Side-chain swaps in a minibinder against a Streptomyces Knr4/Smi1-like domain-containing protein

Target sequence: MQLLRRVLTFPAPQPVARSWARIDTWMQRHAPACHALLAPPADPAEVEAAQEAMGLRFPTDLLESLACHDGITKWATLLPGRPPMSVAGILGHWQMCVEIDGDEPDLTEVDGYDEPWWHPLWIPWAQSDGDSQVIDMREGPGQGRLGDAAHDDTGHFDDGWPCLSTYLTAVADAFDHGTAVDGRVPFLTSKGGLWWDRPGVTELNGEPLGPAPTTRTTPSPSRP

Starting binder sequence: MEALYQIIWEEAEEEGDPPTKKQVREYILKEKIDDEEDVDIVDEALEEFEEEYDLDEILEDEDLLEEAMEELLFLVFRLIRRRRRRRRR

Folding the sequences together gives this model.
Amino acid sequence: MQLLRRVLTFPAPQPVARSWARIDTWMQRHAPACHALLAPPADPAEVEAAQEAMGLRFPTDLLESLACHDGITKWATLLPGRPPMSVAGILGHWQMCVEIDGDEPDLTEVDGYDEPWWHPLWIPWAQSDGDSQVIDMREGPGQGRLGDAAHDDTGHFDDGWPCLSTYLTAVADAFDHGTAVDGRVPFLTSKGGLWWDRPGVTELNGEPLGPAPTTRTTPSPSRP
Amino acid sequence: MEALYQIIWEEAEEEGDPPTKKQVREYILKEKIDDEEDVDIVDEALEEFEEEYDLDEILEDEDLLEEAMEELLFLVFRLIRRRRRRRRR
Repeated sequence: MQLLRRVLTFPAPQPVARSWARIDTWMQRHAPACHALLAPPADPAEVEAAQEAMGLRFPTDLLESLACHDGITKWATLLPGRPPMSVAGILGHWQMCVEIDGDEPDLTEVDGYDEPWWHPLWIPWAQSDGDSQVIDMREGPGQGRLGDAAHDDTGHFDDGWPCLSTYLTAVADAFDHGTAVDGRVPFLTSKGGLWWDRPGVTELNGEPLGPAPTTRTTPSPSRP
Repeated sequence: MEALYQIIWEEAEEEGDPPTKKQVREYILKEKIDDEEDVDIVDEALEEFEEEYDLDEILEDEDLLEEAMEELLFLVFRLIRRRRRRRRR
């Protein structure tokens, strides 16, 4: 096994609005309580104000995503990673991390790590318990890539998604076709919720998990 | 994954009582504290949090608990980072 030589492959990105439309359709059909937690589109004035307050411009795919859903209204497992925040949540999380880091900011590598704990050009677009998934807006070939900003670690961008639009395409593909996102596929919980785990898992905390239905075009009922 | 506030709330619902401050403390320690030296930080954060907020009132409302956990966890993270920077000097 040569894990250090693994070549990451990603789907060709679809427009974000298309990926969200696919996700919406799937959730409306199979997980309507989860779909109800996706917020309506963000107010463009709030998006503009957040960009001004953060001193940076959001990438086009995040702007398109916010134009579909302003994050979730209540924390829930919906995506294989952390759930998306509203634009207000994005701004608030960013402000808190900048404030925490501002006591003694370290924008250079320390202790052999390639990344700092926080960087003001990272957009925290999704979070759980104070740990976030970020979009890296630093100039260069990696601009727009997804990464992780955990409270107890430096930033990590290796093996990350190249942009939000590619990630959302992969999520839509997972719902429609059962393909994996970071090794995980969707399941339905006994309470009508979603869970993401490796294929073949049958329970969560003693409760049964069922594989999430795919979107199928099957000609199998042809019986003359 | 589940959020900490959901785990705490679900456990309390199974017991038929509101969640307690002890449960909040225990779950933060279990899930967010890796270094034994940092255990007292959770108590410090809870004490500081309660200077501004009534945690007993918050614990009776799941939506308030969700909001409060975000604030409480950021306070924990700030205190940890201040301690680690002092040790690096």

The target is a Knr4/Smi1-like domain-containing protein from Streptomyces, or possibly one domain of it, and the site is rich in acidic residues. One part is a helical stretch where His93, Met96 and Ile100 offer a packing surface, next to Glu99, Asp101, Asp103 and Glu104. Another is formed by Asp129, Gly130, Asp131 and His151, and a third by a loop carrying Lys74, Trp75 and Thr77.

The 89-residue binder lays its helix 5 against the helical stretch, reaches the Asp129 region with helices 1, 2 and 5, and meets the Trp75 loop with its N-terminal residues and the early part of helix 5. All structures and outcomes here are model predictions, so experiments might show something different. Each step makes one swap in the baseline, the best design up to that point.

Step 1. K32N ranks far worse than the starting design, which remains the baseline. Binder Lys32, in helix 2, forms a salt bridge with target Asp131, lies against Asp129 and His151, and makes a backbone hydrogen bond to His151. Asparagine is shorter and neutral, and it only grazes His151. The loss of both reach and charge probably explains the drop.

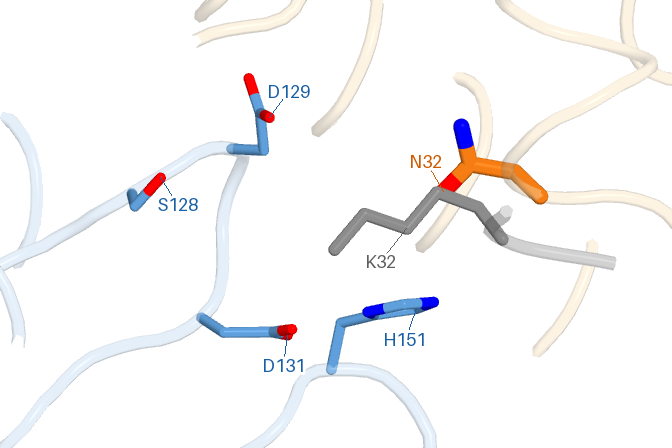
K32N near target Asp129, Asp131 and His151, with the old side chain in gray, the new one in orange and target residues in blue. Each close-up shows one of several predicted models, with close polar atoms joined by dashes; a bond that most other predictions lack is treated as absent in the text.

Step 2. With F74V, predicted binding is much weaker, and the swap is dropped. Binder Phe74, in helix 5, spreads its ring across target His93, Met96 and Ile100, whereas valine reaches only Met96. The smaller side chain appears to leave much of this surface uncovered, and its branching near the backbone is also less suited to a helix.

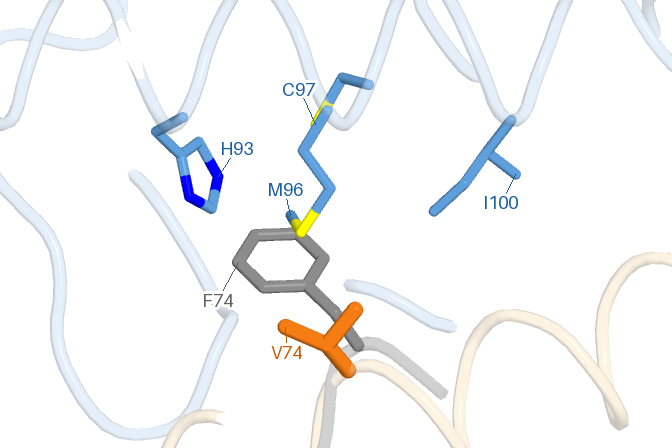
F74V beside target His93, Met96 and Ile100.

Step 3. F74A ranks worse than the baseline and is not kept. Alanine also retains only the contact with target Met96, giving up His93 and Ile100. The penalty is smaller than for valine, perhaps because alanine sits more comfortably in a helix.

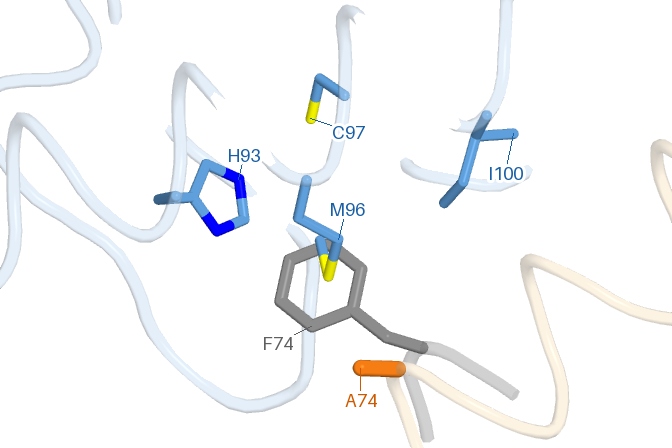
F74A against target His93, Met96 and Ile100.

Step 4. L4R is expected to hurt binding greatly, so leucine stays. Binder Leu4, in helix 1, rests against target Asp129 and makes a backbone hydrogen bond to it. An arginine might seem a natural partner for aspartate, but it cannot be placed reliably in the predicted complex, so no new contacts are available to explain the result.

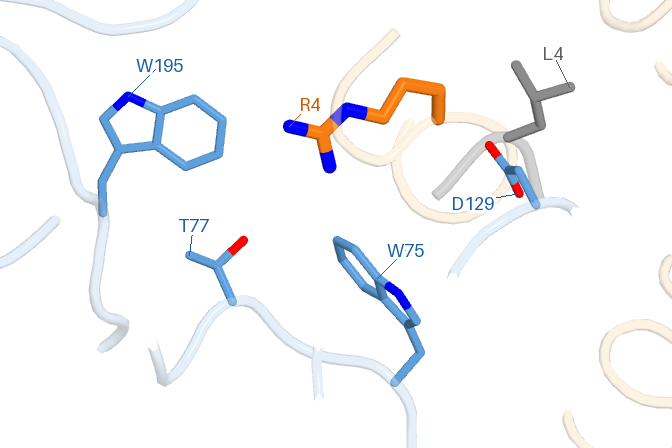
L4R with target Trp75, Thr77, Asp129 and Trp195.

Step 5. M1R leaves predicted binding about the same, and the baseline is unchanged. Binder Met1, in the N-terminal loop, touches target Trp75 and Arg82 and makes a backbone hydrogen bond to Thr77. Arginine trades these for a contact with target Trp195, which suggests that the tip of the chain can rearrange at little cost.

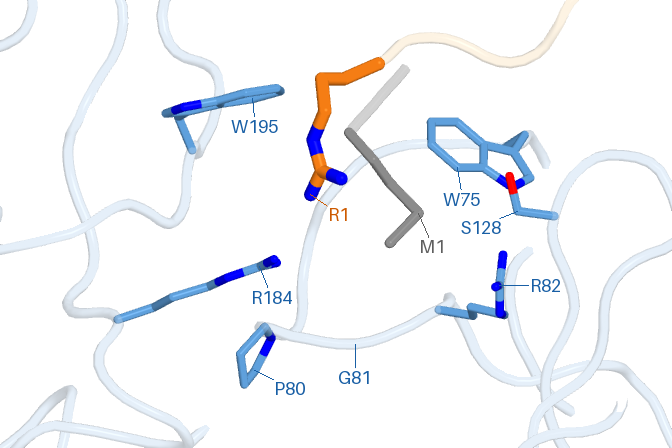
M1R among target Trp75, Arg82 and Trp195.

Step 6. The R78I variant is predicted to bind more weakly and is set aside. Binder Arg78, in helix 5, lies against target Ile100 while its charged end pairs with Glu99. Isoleucine preserves the packing but cannot form the salt bridge, a likely cause of the decline, although contacts made by binder Leu4, Gln6 and Glu62 also disappear.

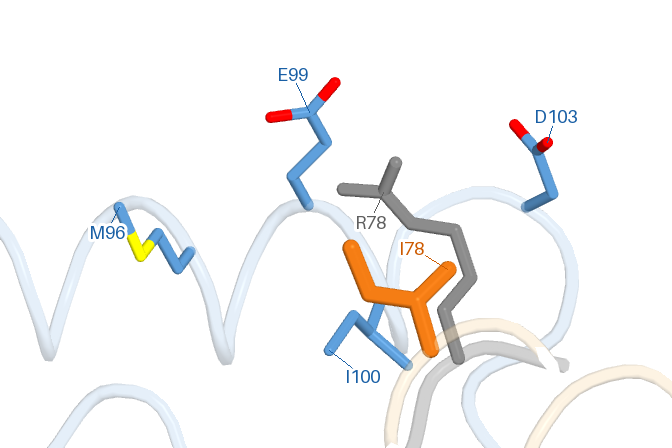
R78I beside target Glu99, Ile100 and Asp103.

Step 7. L4A ranks worse, and the baseline stands. Alanine keeps the backbone hydrogen bond to target Asp129 but loses leucine's packing against it. Binder Lys32 also shifts its salt bridge from target Asp131 to Asp129 and lets go of His151. Leucine may therefore matter both for its own contact and for keeping Lys32 in position.

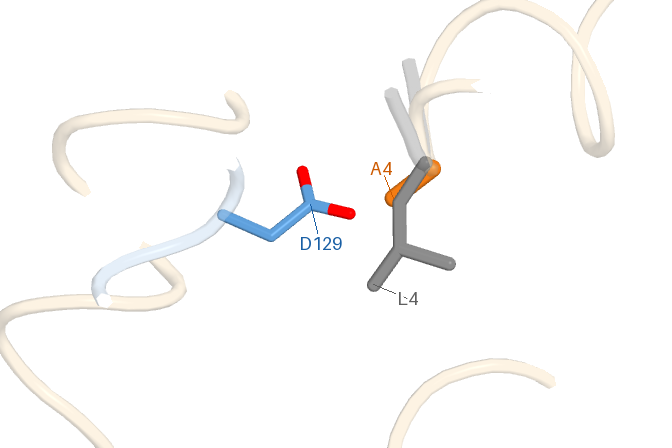
L4A next to target Asp129.

Step 8. Predicted binding is far weaker with K32Y, which is discarded. Tyrosine still touches target His151 and forms a hydrogen bond to the backbone of Asp129, but the salt bridge to Asp131 is gone. Since a small and a large neutral residue both do badly here, lysine's charge seems to be an important part of its contribution.

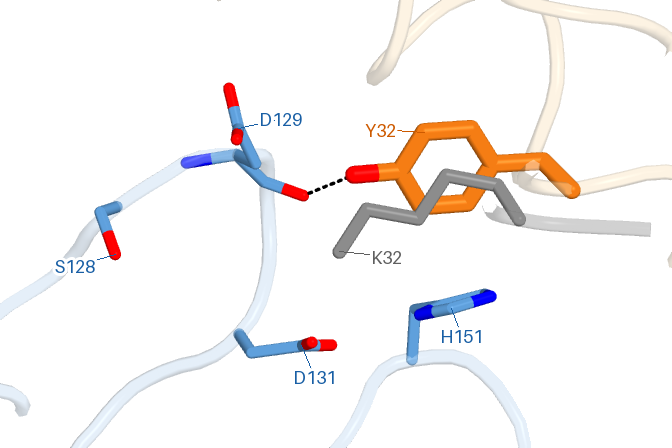
K32Y with target Asp129, Asp131 and His151.

Step 9. R78Y is expected to hurt binding and is not carried forward. Like isoleucine, tyrosine keeps the contact with target Ile100 and loses the salt bridge to Glu99. The nearby pairing of binder Arg82 with target Asp103 is lost as well. Both replacements suggest that packing alone is not enough at this acidic edge of the site.

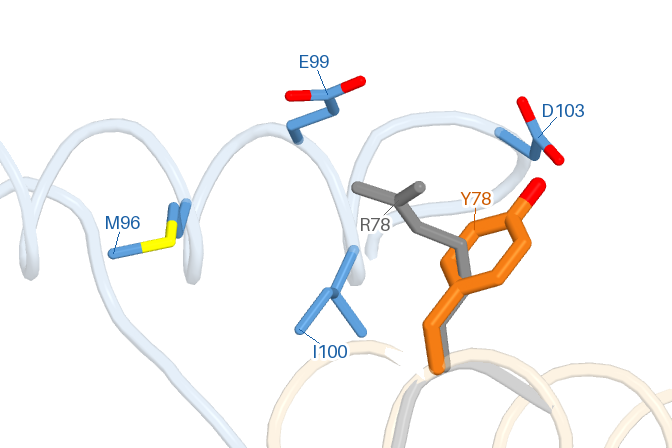
R78Y near target Glu99, Ile100 and Asp103.

Step 10. F74K ranks far worse, leaving the baseline as it is. Lysine touches target Met96 but does not replace the ring's contacts with His93 and Ile100. Although the site is acidic overall, this patch is largely nonpolar, and a flexible, charged side chain is probably a poor match for it.

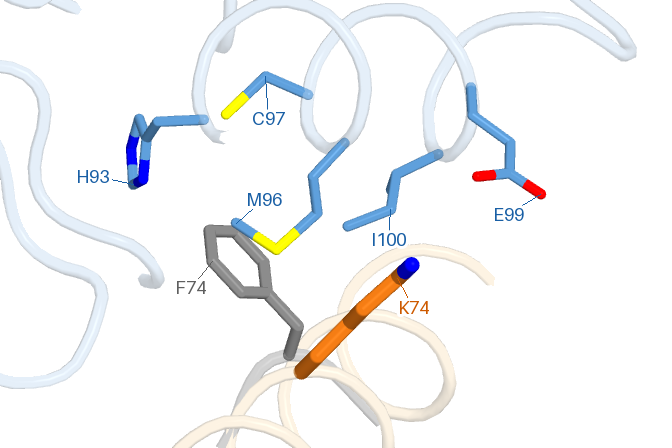
F74K beside target His93, Met96, Glu99 and Ile100.

Step 11. Y5I ranks about level with the baseline and is not adopted. Binder Tyr5, in helix 1, lies against target Trp75 and forms a hydrogen bond to its backbone, while isoleucine makes no lasting contact. Either the tyrosine contributes little, or new contacts elsewhere, such as binder Glu66 against target Trp75, offset the losses.

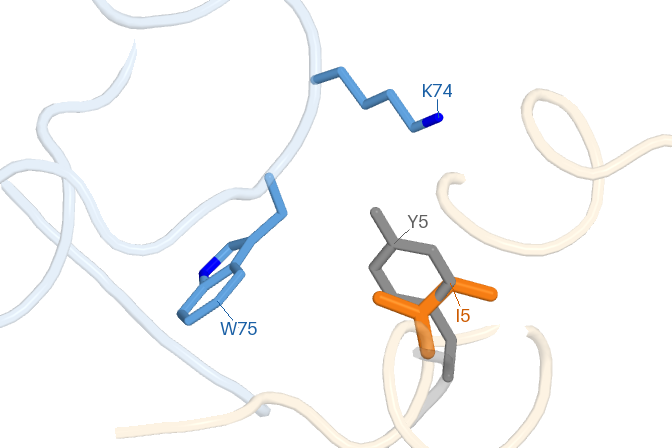
Y5I next to target Lys74 and Trp75.

Step 12. E2P makes essentially no difference to predicted binding, so glutamate stays. Binder Glu2, in the N-terminal loop, touches target Trp195. Proline has no consistent partner, and binder Met1 also loses its contact with target Trp75. As in step 5, the packing of the first residues appears dispensable.

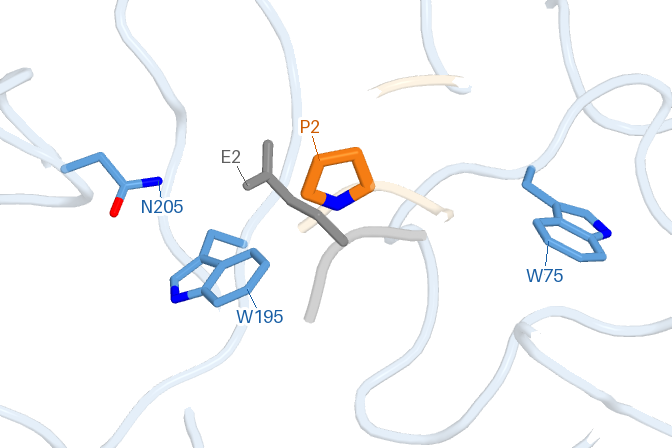
E2P with target Trp75, Trp195 and Asn205.

Step 13. The F74Y variant is predicted to bind more tightly and becomes the baseline. Tyrosine keeps the ring's packing against target His93, Met96 and Ile100 and adds a hydrogen bond to His93. Valine, alanine and lysine all give up part of that surface, so the gain plausibly comes from adding a polar contact while preserving the aromatic fit.

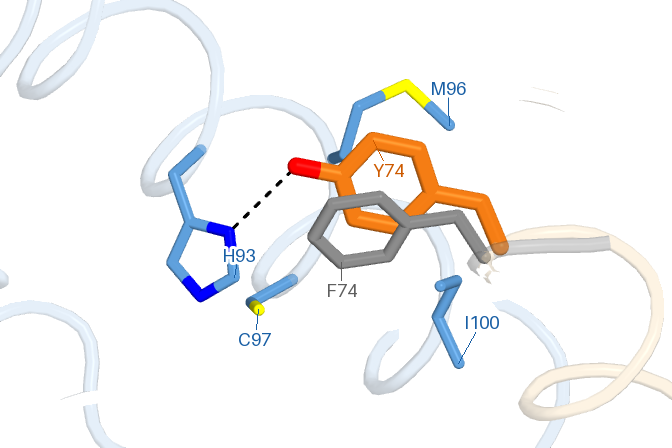
F74Y against target His93, Met96 and Ile100.

Step 14. R81N ranks far worse than the new baseline and is dropped. With Tyr74 in place, binder Arg81 in helix 5 forms salt bridges with target Asp101 and Asp106 and lies against Asp106 and Trp117. Asparagine touches Ile100 and Trp117 but forms neither bridge, and binder Arg78 loses its pairing with target Asp103. Removing a positive charge from this acidic cluster is the likely cause.

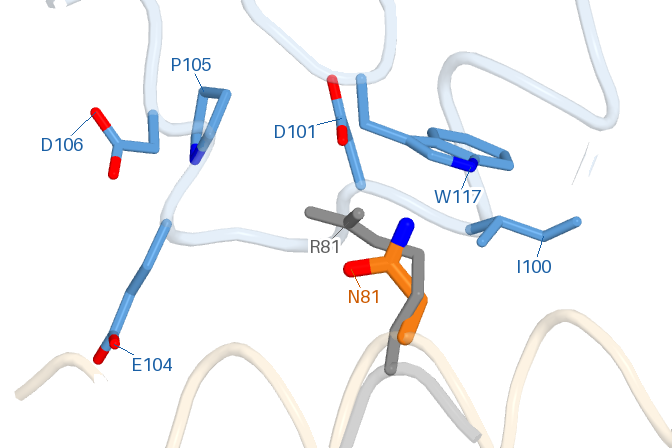
R81N among target Ile100, Asp101, Asp106 and Trp117.

Step 15. With R81K, predicted binding is stronger, and the swap joins F74Y in the baseline. Lysine retains the salt bridge to target Asp101 and the contact with Trp117. It gives up Asp106, but settles against Asp101 and Glu104 and forms a hydrogen bond to the Glu104 backbone. Together with step 14, this suggests that the position needs a positive charge and that lysine's compact end fits somewhat differently, and more favorably, than arginine's broad one.

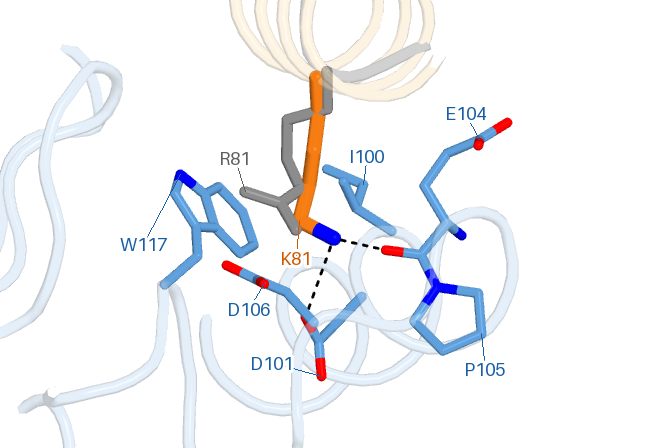
R81K among target Asp101, Glu104, Asp106 and Trp117.

The best design overall is F74Y+R81K, which ranks far better than the start and has a confidently predicted interface.

Final binder sequence: MEALYQIIWEEAEEEGDPPTKKQVREYILKEKIDDEEDVDIVDEALEEFEEEYDLDEILEDEDLLEEAMEELLYLVFRLIKRRRRRRRR

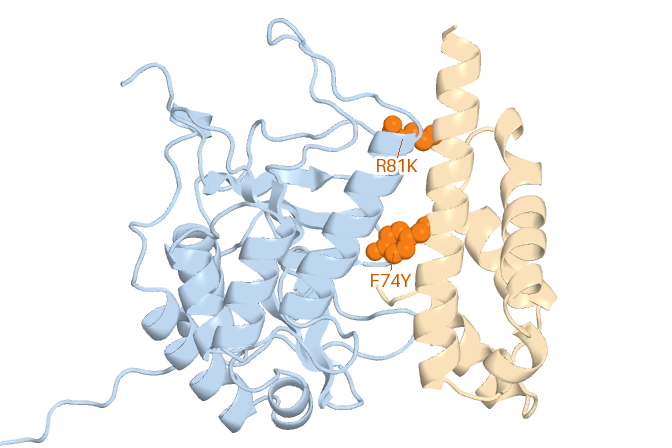
The whole final complex, with the target in pale blue, the binder in pale orange and the F74Y+R81K side chains as orange spheres.

The predictions favor a binder that combines an aromatic anchor with well-placed positive charges. Binder position 74 does best with a ring that covers target His93, Met96 and Ile100, preferably tyrosine, which can also form a hydrogen bond to His93. The favored charges are binder Lys32 facing target Asp131, binder Arg78 facing target Glu99 and Asp103, and binder Lys81 facing target Asp101. Leucine is preferred to alanine or arginine at binder position 4, against target Asp129. Binder Leu73 and Phe77 also contact the target in both the starting and final designs, though no swap tests them.

Binder positions 1, 2 and 5 each tolerate the one swap tried, without gain. The predictions argue against neutral replacements at positions 32, 78 and 81, even ones that keep some packing, and against small or charged side chains at position 74. They also give no support to adding positive charge simply because the site is acidic: it is favored where it reaches a specific carboxylate without displacing a useful nonpolar contact.